User: The target is an RlpA-like double-psi beta-barrel domain protein from Tieghemiomyces parasiticus: MTSILTPPIVAATKTVPAFRQEDHVMVGSCNIRCEPGSLWISLGSAEMQNPPNPNSNPKCGKLATVTFDGGPPLNLTITDTCDDCGHNGYAVAVSGAAAKALGPKFMALDRPDITYSINS

The starting design is an 89-residue minibinder: ISEEDLKGLKVKLVIIRPDGSVEVERKIFESLEELEKFANAKLKKLPPGNKLKVNVELKNGMRMSQLRAGESGQAFDFEPPLKLLKENQ

In silico complex, binder last:
């Protein structure tokens, strides 16, 4: 067997459209300051499932692992909610730096599909 | 952040219904006070189970957002995220 340990199965993977955001100083629904050049992701409202105080969302500050086109995984910090990204509330937005790290093929496409899972 | 950066706020207000559907309104506000009055008035009229997300882009391109449920009792107050935007200025 290639592995006898199963990874945490609670972290389901999804393939969804991803928007690129310009890099600005921002504070999103997690109340975390994001610097230009940092690696962050804004998850859809259906994935985030924000409590009444979104700053208390346990996903805030956690990592989402993203892959594009079979490429190497990229870890992005969950900092915001994209309430109108579509795809039944699962489409995401990634920081400009994250988009560049996903590579030139990602950068050449308008709303490319990515695959993500949420880490602990 | 200057006073000029806080005028001409580009705001996207998103009502999120319990079934996940959304209703989007885009407005320009000339101050945070104007925005907070409008957003809090909308929050008070929000049907049970609905949430309101307010996304703000300042004139200088910086962004902040807050999400509130009407039944939570929490009003919109952009001073805390504004303070975070001002850090390391």
């Amino acid at each position: 067997m290639t592995s006898i340990l199963t990874p945490p199965i609670v972290a389901a993977t999804k393939t969804v459209p991803a928007f690129r955001q310009e890099d600005h100083v921002m504070v999103g629904s997690c109340n975390i300051r994001c610097e230009p050049g940092s690696l962050w992701i804004s998850l859809g409202s259906a994935e985030m499932q924000n409590p009444p105080n979104p700053n208390s969302n346990p996903k805030c500050g956690k990592l989402a692992t993203v892959t594009f086109d079979g490429g190497p995984p990229l870890n992005l910090t969950i900092t915001d909610t994209c309430d109108d990204c579509g795809h039944n509330g699962y489409a995401v937005a990634v920081s400009g730096a994250a988009a560049k790290a996903l590579g030139p093929k990602f950068m050449a496409l308008d709303r490319p599909d990515i695959t993500y899972s949420i880490n602990s | 952040i200057s006073e000029e950066d806080l005028k001409g706020l580009k705001v996207k207000l998103v009502i999120i219904r319990p079934d996940g559907s959304v209703e989007v309104e885009r407005k320009i506000f000339e101050s945070l006070e104007e925005l907070e009055k409008f957003a809090n008035a909308k929050l008070k009229k929000l049907p049970p189970g609905n949430k309101l997300k307010v996304n703000v882009e300042l004139k200088n391109g910086m962004r902040m957002s807050q999400l509130r449920a009407g039944e939570s009792g929490q009003a919109f107050d952009f001073e805390p995220p504004l303070k975070l935007l001002k850090e390391n200025q």

Where do they meet?

Expert: Every structure and binding outcome here is a computational prediction, not a measurement. The binder's fourth strand pairs, through R63 and S65, with the backbone of target V25 and V27. Its second helix lays P81, L84 and L85 against that same stretch. Binder K12 and K53 form salt bridges within an acidic patch of target D80, D83 and D84, while binder V14 and I16 rest on D83. Each trial is compared with the incumbent, the best design so far.

User: Is E87Q favourable or unfavourable for binding?

Expert: Neither; it is predicted to be neutral, so the starting design stays. Binder E87, in a loop, hydrogen-bonds to target R33 through its backbone. Glutamine keeps that bond, which needs no side-chain charge.

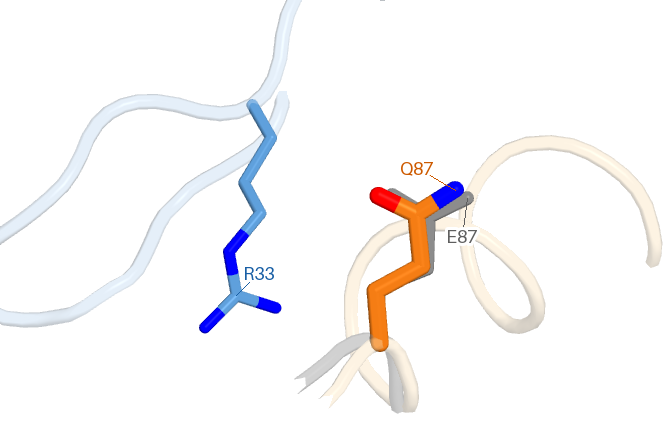
E87Q beside target R33, with the old side chain gray, the new one orange and target residues blue. In every panel, a dashed line is a polar contact in that particular model; the discussion ignores those that don't recur across predictions.

User: Does the S72F variant bind more tightly or more loosely than the incumbent?

Expert: About as well, by prediction, and it is not kept. Serine and phenylalanine at this loop position both rest against target P52, and binder Q74 gains a hydrogen bond to the P52 backbone. Aromatic rings often stack well on proline, but here the ring brings no clear benefit.

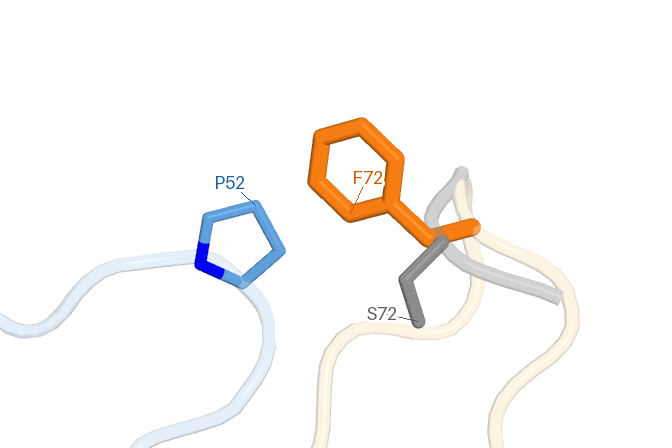
S72F with target P52.

User: Do S65D and E87K together weaken or strengthen the association?

Expert: They are predicted to weaken it and are dropped. Binder S65 pairs with target V27 and hydrogen-bonds to the S29 backbone, while E87 bonds to R33. The variant has no reliable docked arrangement. Aspartate may be unwelcome near the acidic patch, or lysine near R33, but their effects cannot be separated.

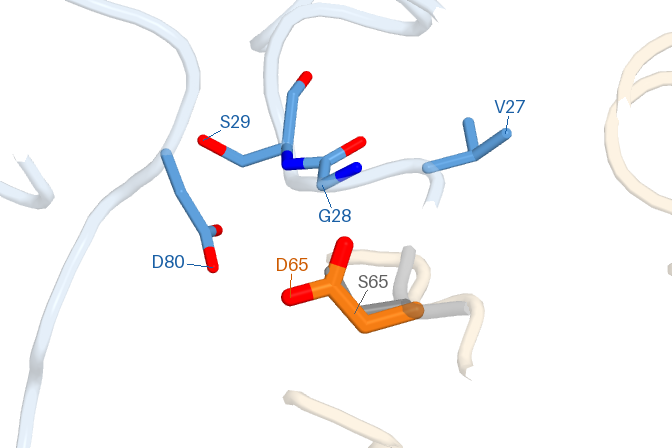
S65D with target V27, G28, S29 and D80.

User: Is G61L with R63Y favourable?

Expert: Unfavourable in the prediction, so neither stays. On the fourth strand, the G61 backbone bonds to target H24, and R63 pairs with V25 and V27, bonds to Q21 and lies against M26. The variant cannot be placed with confidence. Either lost glycine flexibility or a rigid ring replacing arginine might disturb the pairing.

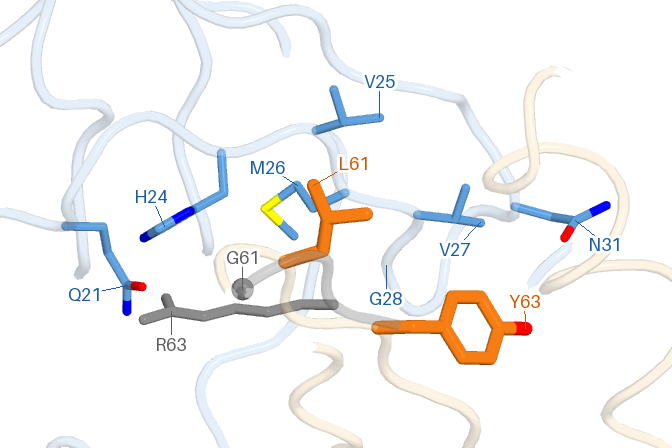
R63Y and G61L laid onto the earlier design's pose, near target Q21, H24 to G28, and N31.

User: Does L84F bind more tightly or more loosely?

Expert: More loosely, the prediction says, and leucine stays. Binder L84 nestles against target V27 and N31, its backbone bonded to R33. With phenylalanine, no trustworthy complex emerges. The ring is probably too large or too flat for that space.

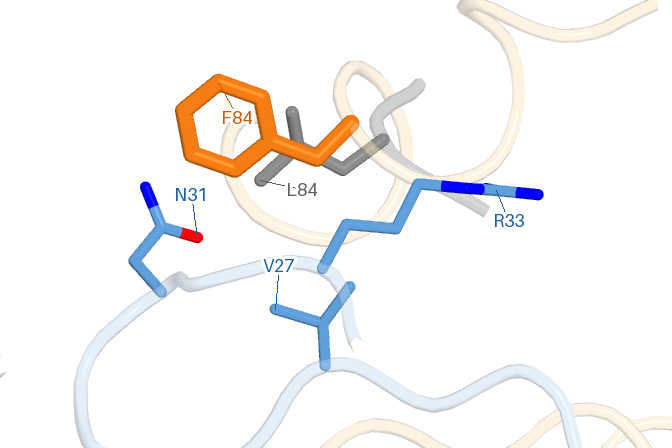
L84F with target V27, N31 and R33.

User: Does E87Y weaken or strengthen the association?

Expert: It is expected to do neither and is set aside. Tyrosine preserves the backbone bond to target R33 and adds packing against it. As with glutamine, the side chain seems to matter little in this design.

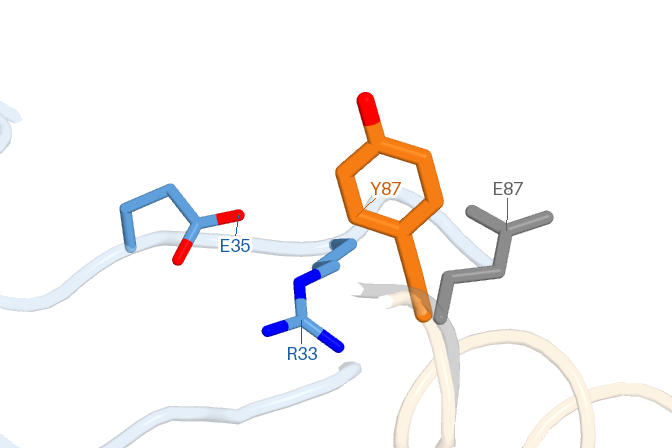
E87Y with target R33 and E35.

User: Is R63N on its own favourable or unfavourable?

Expert: Predicted unfavourable, so arginine remains. The binder's position on the target becomes uncertain. Asparagine is probably too short to both reach target Q21 and lie along M26, and it is a poorer strand former, which could loosen the pairing with V25 and V27.

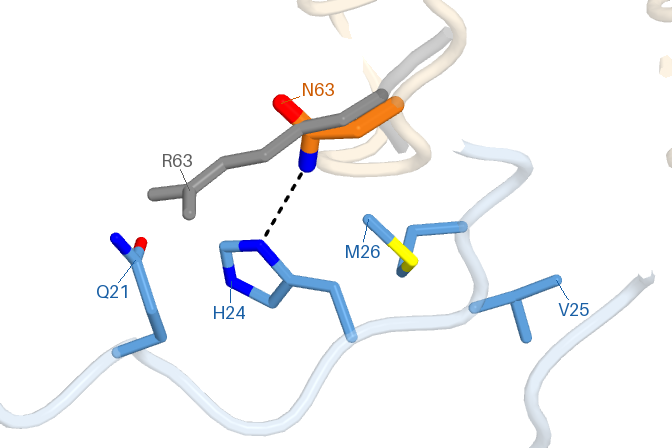
R63N with target Q21, H24, V25 and M26.

User: Does K51Y with L85Q bind more tightly or more loosely?

Expert: More loosely, as modelled, and both are discarded. Binder K51, on the third strand, bonds to the backbone of target N50, while L85 covers V25, M26 and V27. No dependable binding geometry remains. Polar glutamine on that hydrophobic surface is a plausible cause, though the tyrosine could also be responsible.

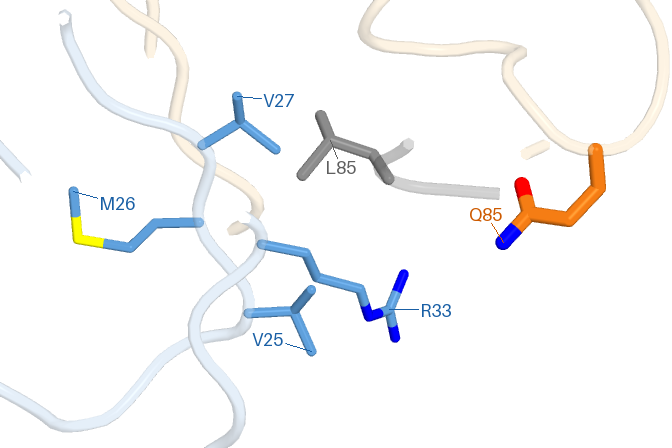
L85Q laid onto the earlier design's pose, with target V25, M26, V27 and R33.

User: Does L67F weaken or strengthen the association?

Expert: Neither, by prediction, so the incumbent stands. Binder L67, on the fourth strand, lies against target N50 and P54. Phenylalanine keeps these contacts and reaches D83 too. There seems to be room for a ring, but nonpolar contact with an aspartate may be worth little.

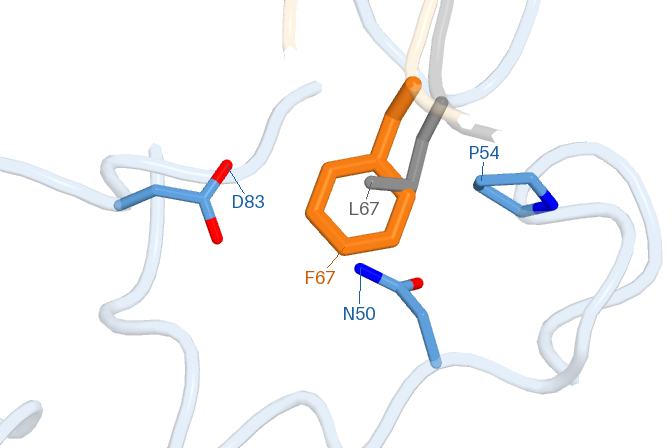
L67F with target N50, P54 and D83.

User: Are R26K and M64L together favourable?

Expert: They look neutral in the prediction and are not adopted. Binder R26, on the second strand, only grazes target D84, and lysine makes no lasting contact. Methionine and leucine at binder position 64 both just brush target V27. These are conservative substitutions at the margins.

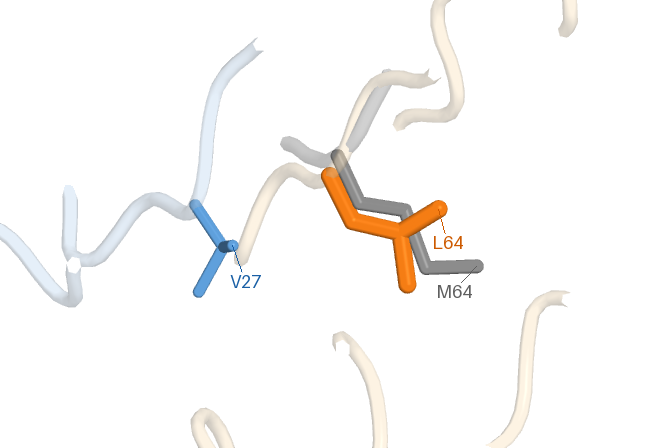
M64L with target V27.

User: Does K86R bind more tightly or more loosely?

Expert: Much more tightly, according to the prediction, and it becomes the incumbent. Lysine and arginine at this position in the second helix both hardly reach target R33. Elsewhere, binder K12 gains a salt bridge to target D83, and binder S65 loses its bond to the S29 backbone. A small shift in docking may favour the acidic patch, but the local contacts do not explain so large a gain.

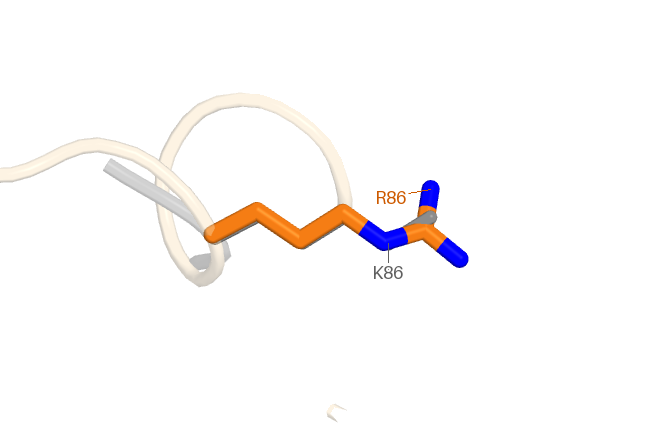
K86R, with no target residue close enough to be drawn.

User: On this new incumbent, does E87Q weaken or strengthen the association?

Expert: Here it is predicted to weaken it, so glutamate stays. Either residue has only a glancing contact with target R33. Farther away, target D83 loses its salt bridge with binder K12, its packing with V14 and its hydrogen bond with N55. The effect appears indirect, and it shows that a substitution neutral in one design can be costly in another.

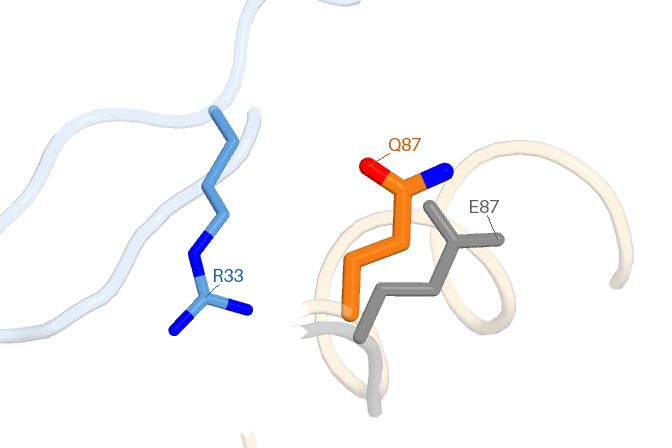
E87Q in the K86R design, with target R33.

User: Is K51Q favourable or unfavourable?

Expert: Favourable, as computed, and it joins K86R in the incumbent. Binder K51 rests against target N50 in this design, whereas glutamine scarcely meets it. A neutral amide may suit this uncharged spot better than lysine does, but no new contact accounts for the gain.

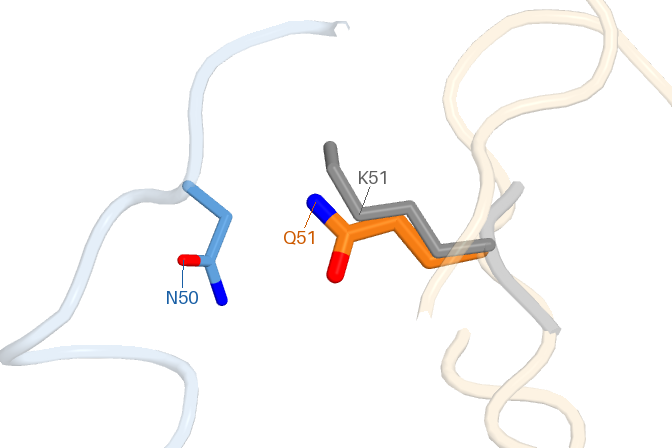
K51Q with target N50.

User: Does L84I bind more tightly or more loosely?

Expert: Predicted binding is about the same, and leucine is retained. Isoleucine keeps the packing on target V27 and N31 and the backbone bond to R33, and also leans against R33. Taken with L84F, this suggests a space suited to a leucine-sized aliphatic side chain.

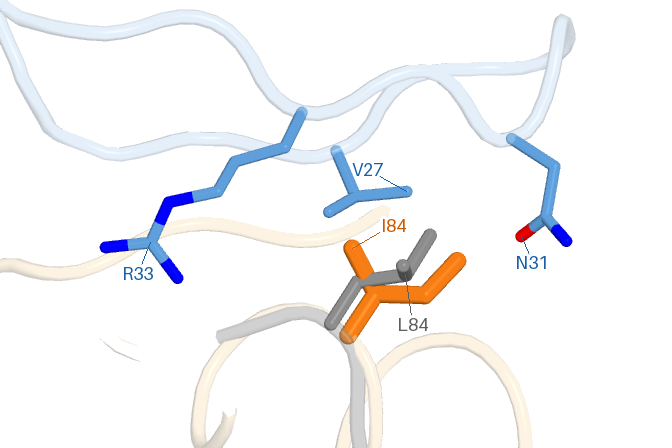
L84I with target V27, N31 and R33.

User: Does I16H weaken or strengthen the association?

Expert: It is predicted to weaken it greatly and is rejected. Binder I16, on the first strand, now packs against both target S45 and D83. Histidine stays against S45 and hydrogen-bonds to it, but loses D83, while the bond from binder S65 to target S29 returns. Those polar contacts apparently cannot replace the fit of a branched hydrophobic side chain.

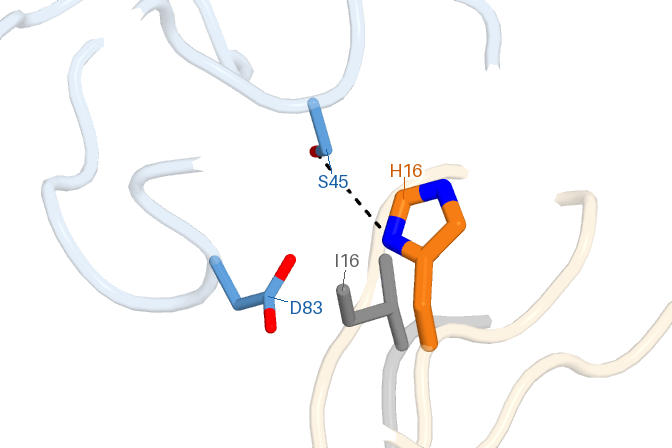
I16H with target S45 and D83.

User: Is V14A with Q74L favourable?

Expert: Yes, the pair is predicted favourable, and both enter the incumbent. Alanine on the first strand still touches target D83, as valine does. Leucine in the binder's loop lies against target N53, as glutamine does. Binder K53 loses its packing on target T81. Less crowding at D83 or a more hydrophobic surface against N53 could help, but neither substitution is tested alone.

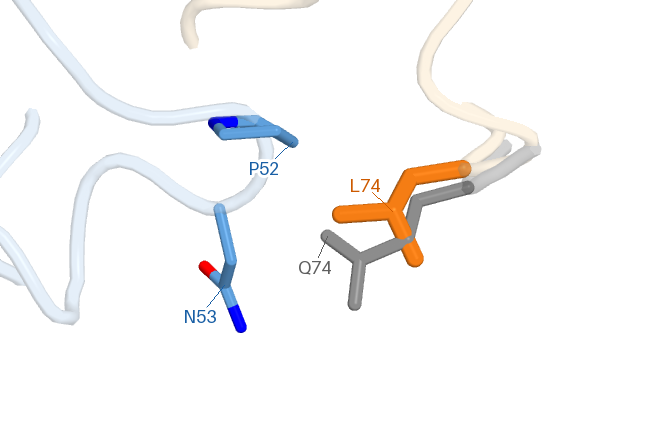
Q74L with target P52 and N53.

User: Does R86K bind more tightly or more loosely than this incumbent?

Expert: Neither; it is expected to bind about as well, and arginine stays. Both side chains remain at the fringe of target R33. Since restoring lysine costs nothing evident, the earlier gain probably does not reflect a contact unique to arginine.

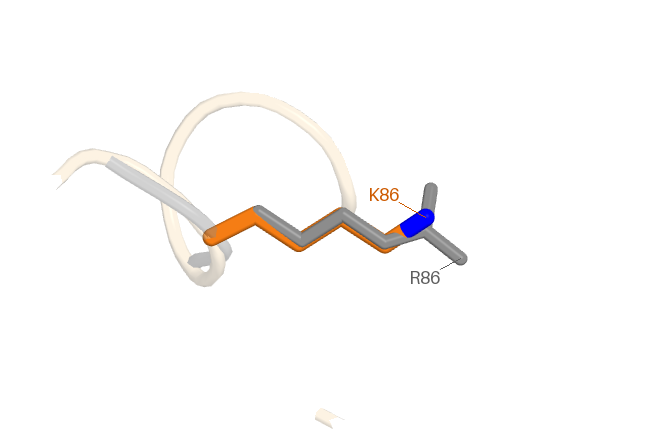
R86K, with no target residue near enough to appear.

User: Does I16Y weaken or strengthen the association?

Expert: It weakens it greatly in the prediction, so isoleucine stays. Tyrosine keeps the packing on target S45 and D83 and adds T81. Binder Q51 and S65 gain bonds to the backbones of target N50 and S29, and binder A69 meets target P52. However, binder V22 loses target D84, and binder L67 loses T81. As with histidine, a ring here may push the binder into a poorer fit despite the new contacts.

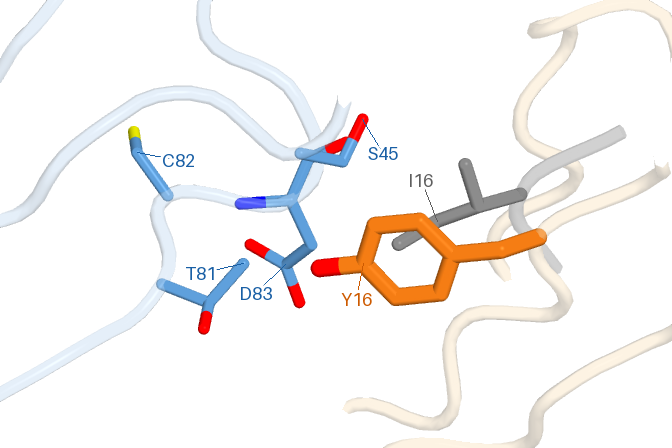
I16Y with target S45, T81, C82 and D83.

User: Which design is best overall?

Expert: The one carrying V14A, K51Q, Q74L and K86R. It has a confidently modelled interface and is predicted to bind far better than the start.

Its sequence is: ISEEDLKGLKVKLAIIRPDGSVEVERKIFESLEELEKFANAKLKKLPPGNQLKVNVELKNGMRMSQLRAGESGLAFDFEPPLKLLRENQ

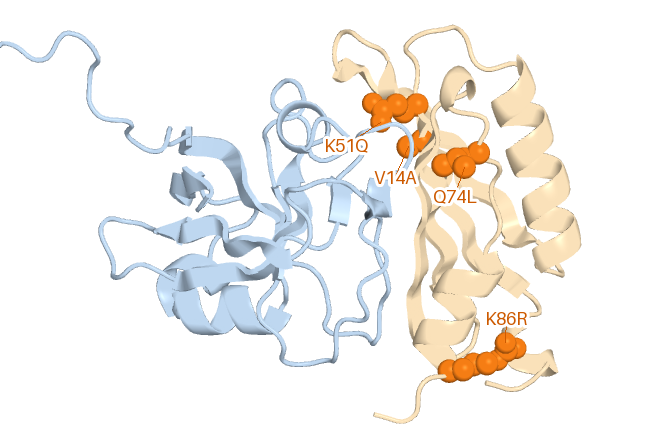
The whole final complex, with the target pale blue, the binder pale orange and side chains that differ from the start as orange spheres.

User: What does this target want from a binder?

Expert: The predictions favour a strand that pairs with target V25 and V27, with arginine at binder position 63 and serine at 65. Beside it, binder M62, P81, L84 and L85 give hydrophobic cover to target V25 through V27. Position 84 accepts leucine or isoleucine, and the backbone around it bonds to target R33.

At target D80, D83 and D84, the favoured design offers positive charge from binder K12 and K53, a hydrogen bond from N55, and aliphatic packing from A14, I16 and V22. Near target N50 to P54, glutamine is preferred to lysine at binder position 51, while positions 67 and 72 tolerate phenylalanine without gain. Leucine at 74 is supported only together with alanine at 14.

The predictions argue against rings at binder position 16 above all, and against phenylalanine at 84, asparagine at 63 and, in the K86R design, glutamine at 87. S65D with E87K, G61L with R63Y, and K51Y with L85Q are disfavoured as pairs. Throughout, they favour preserving the fit at the paired strand and around target D83 over simply adding contacts.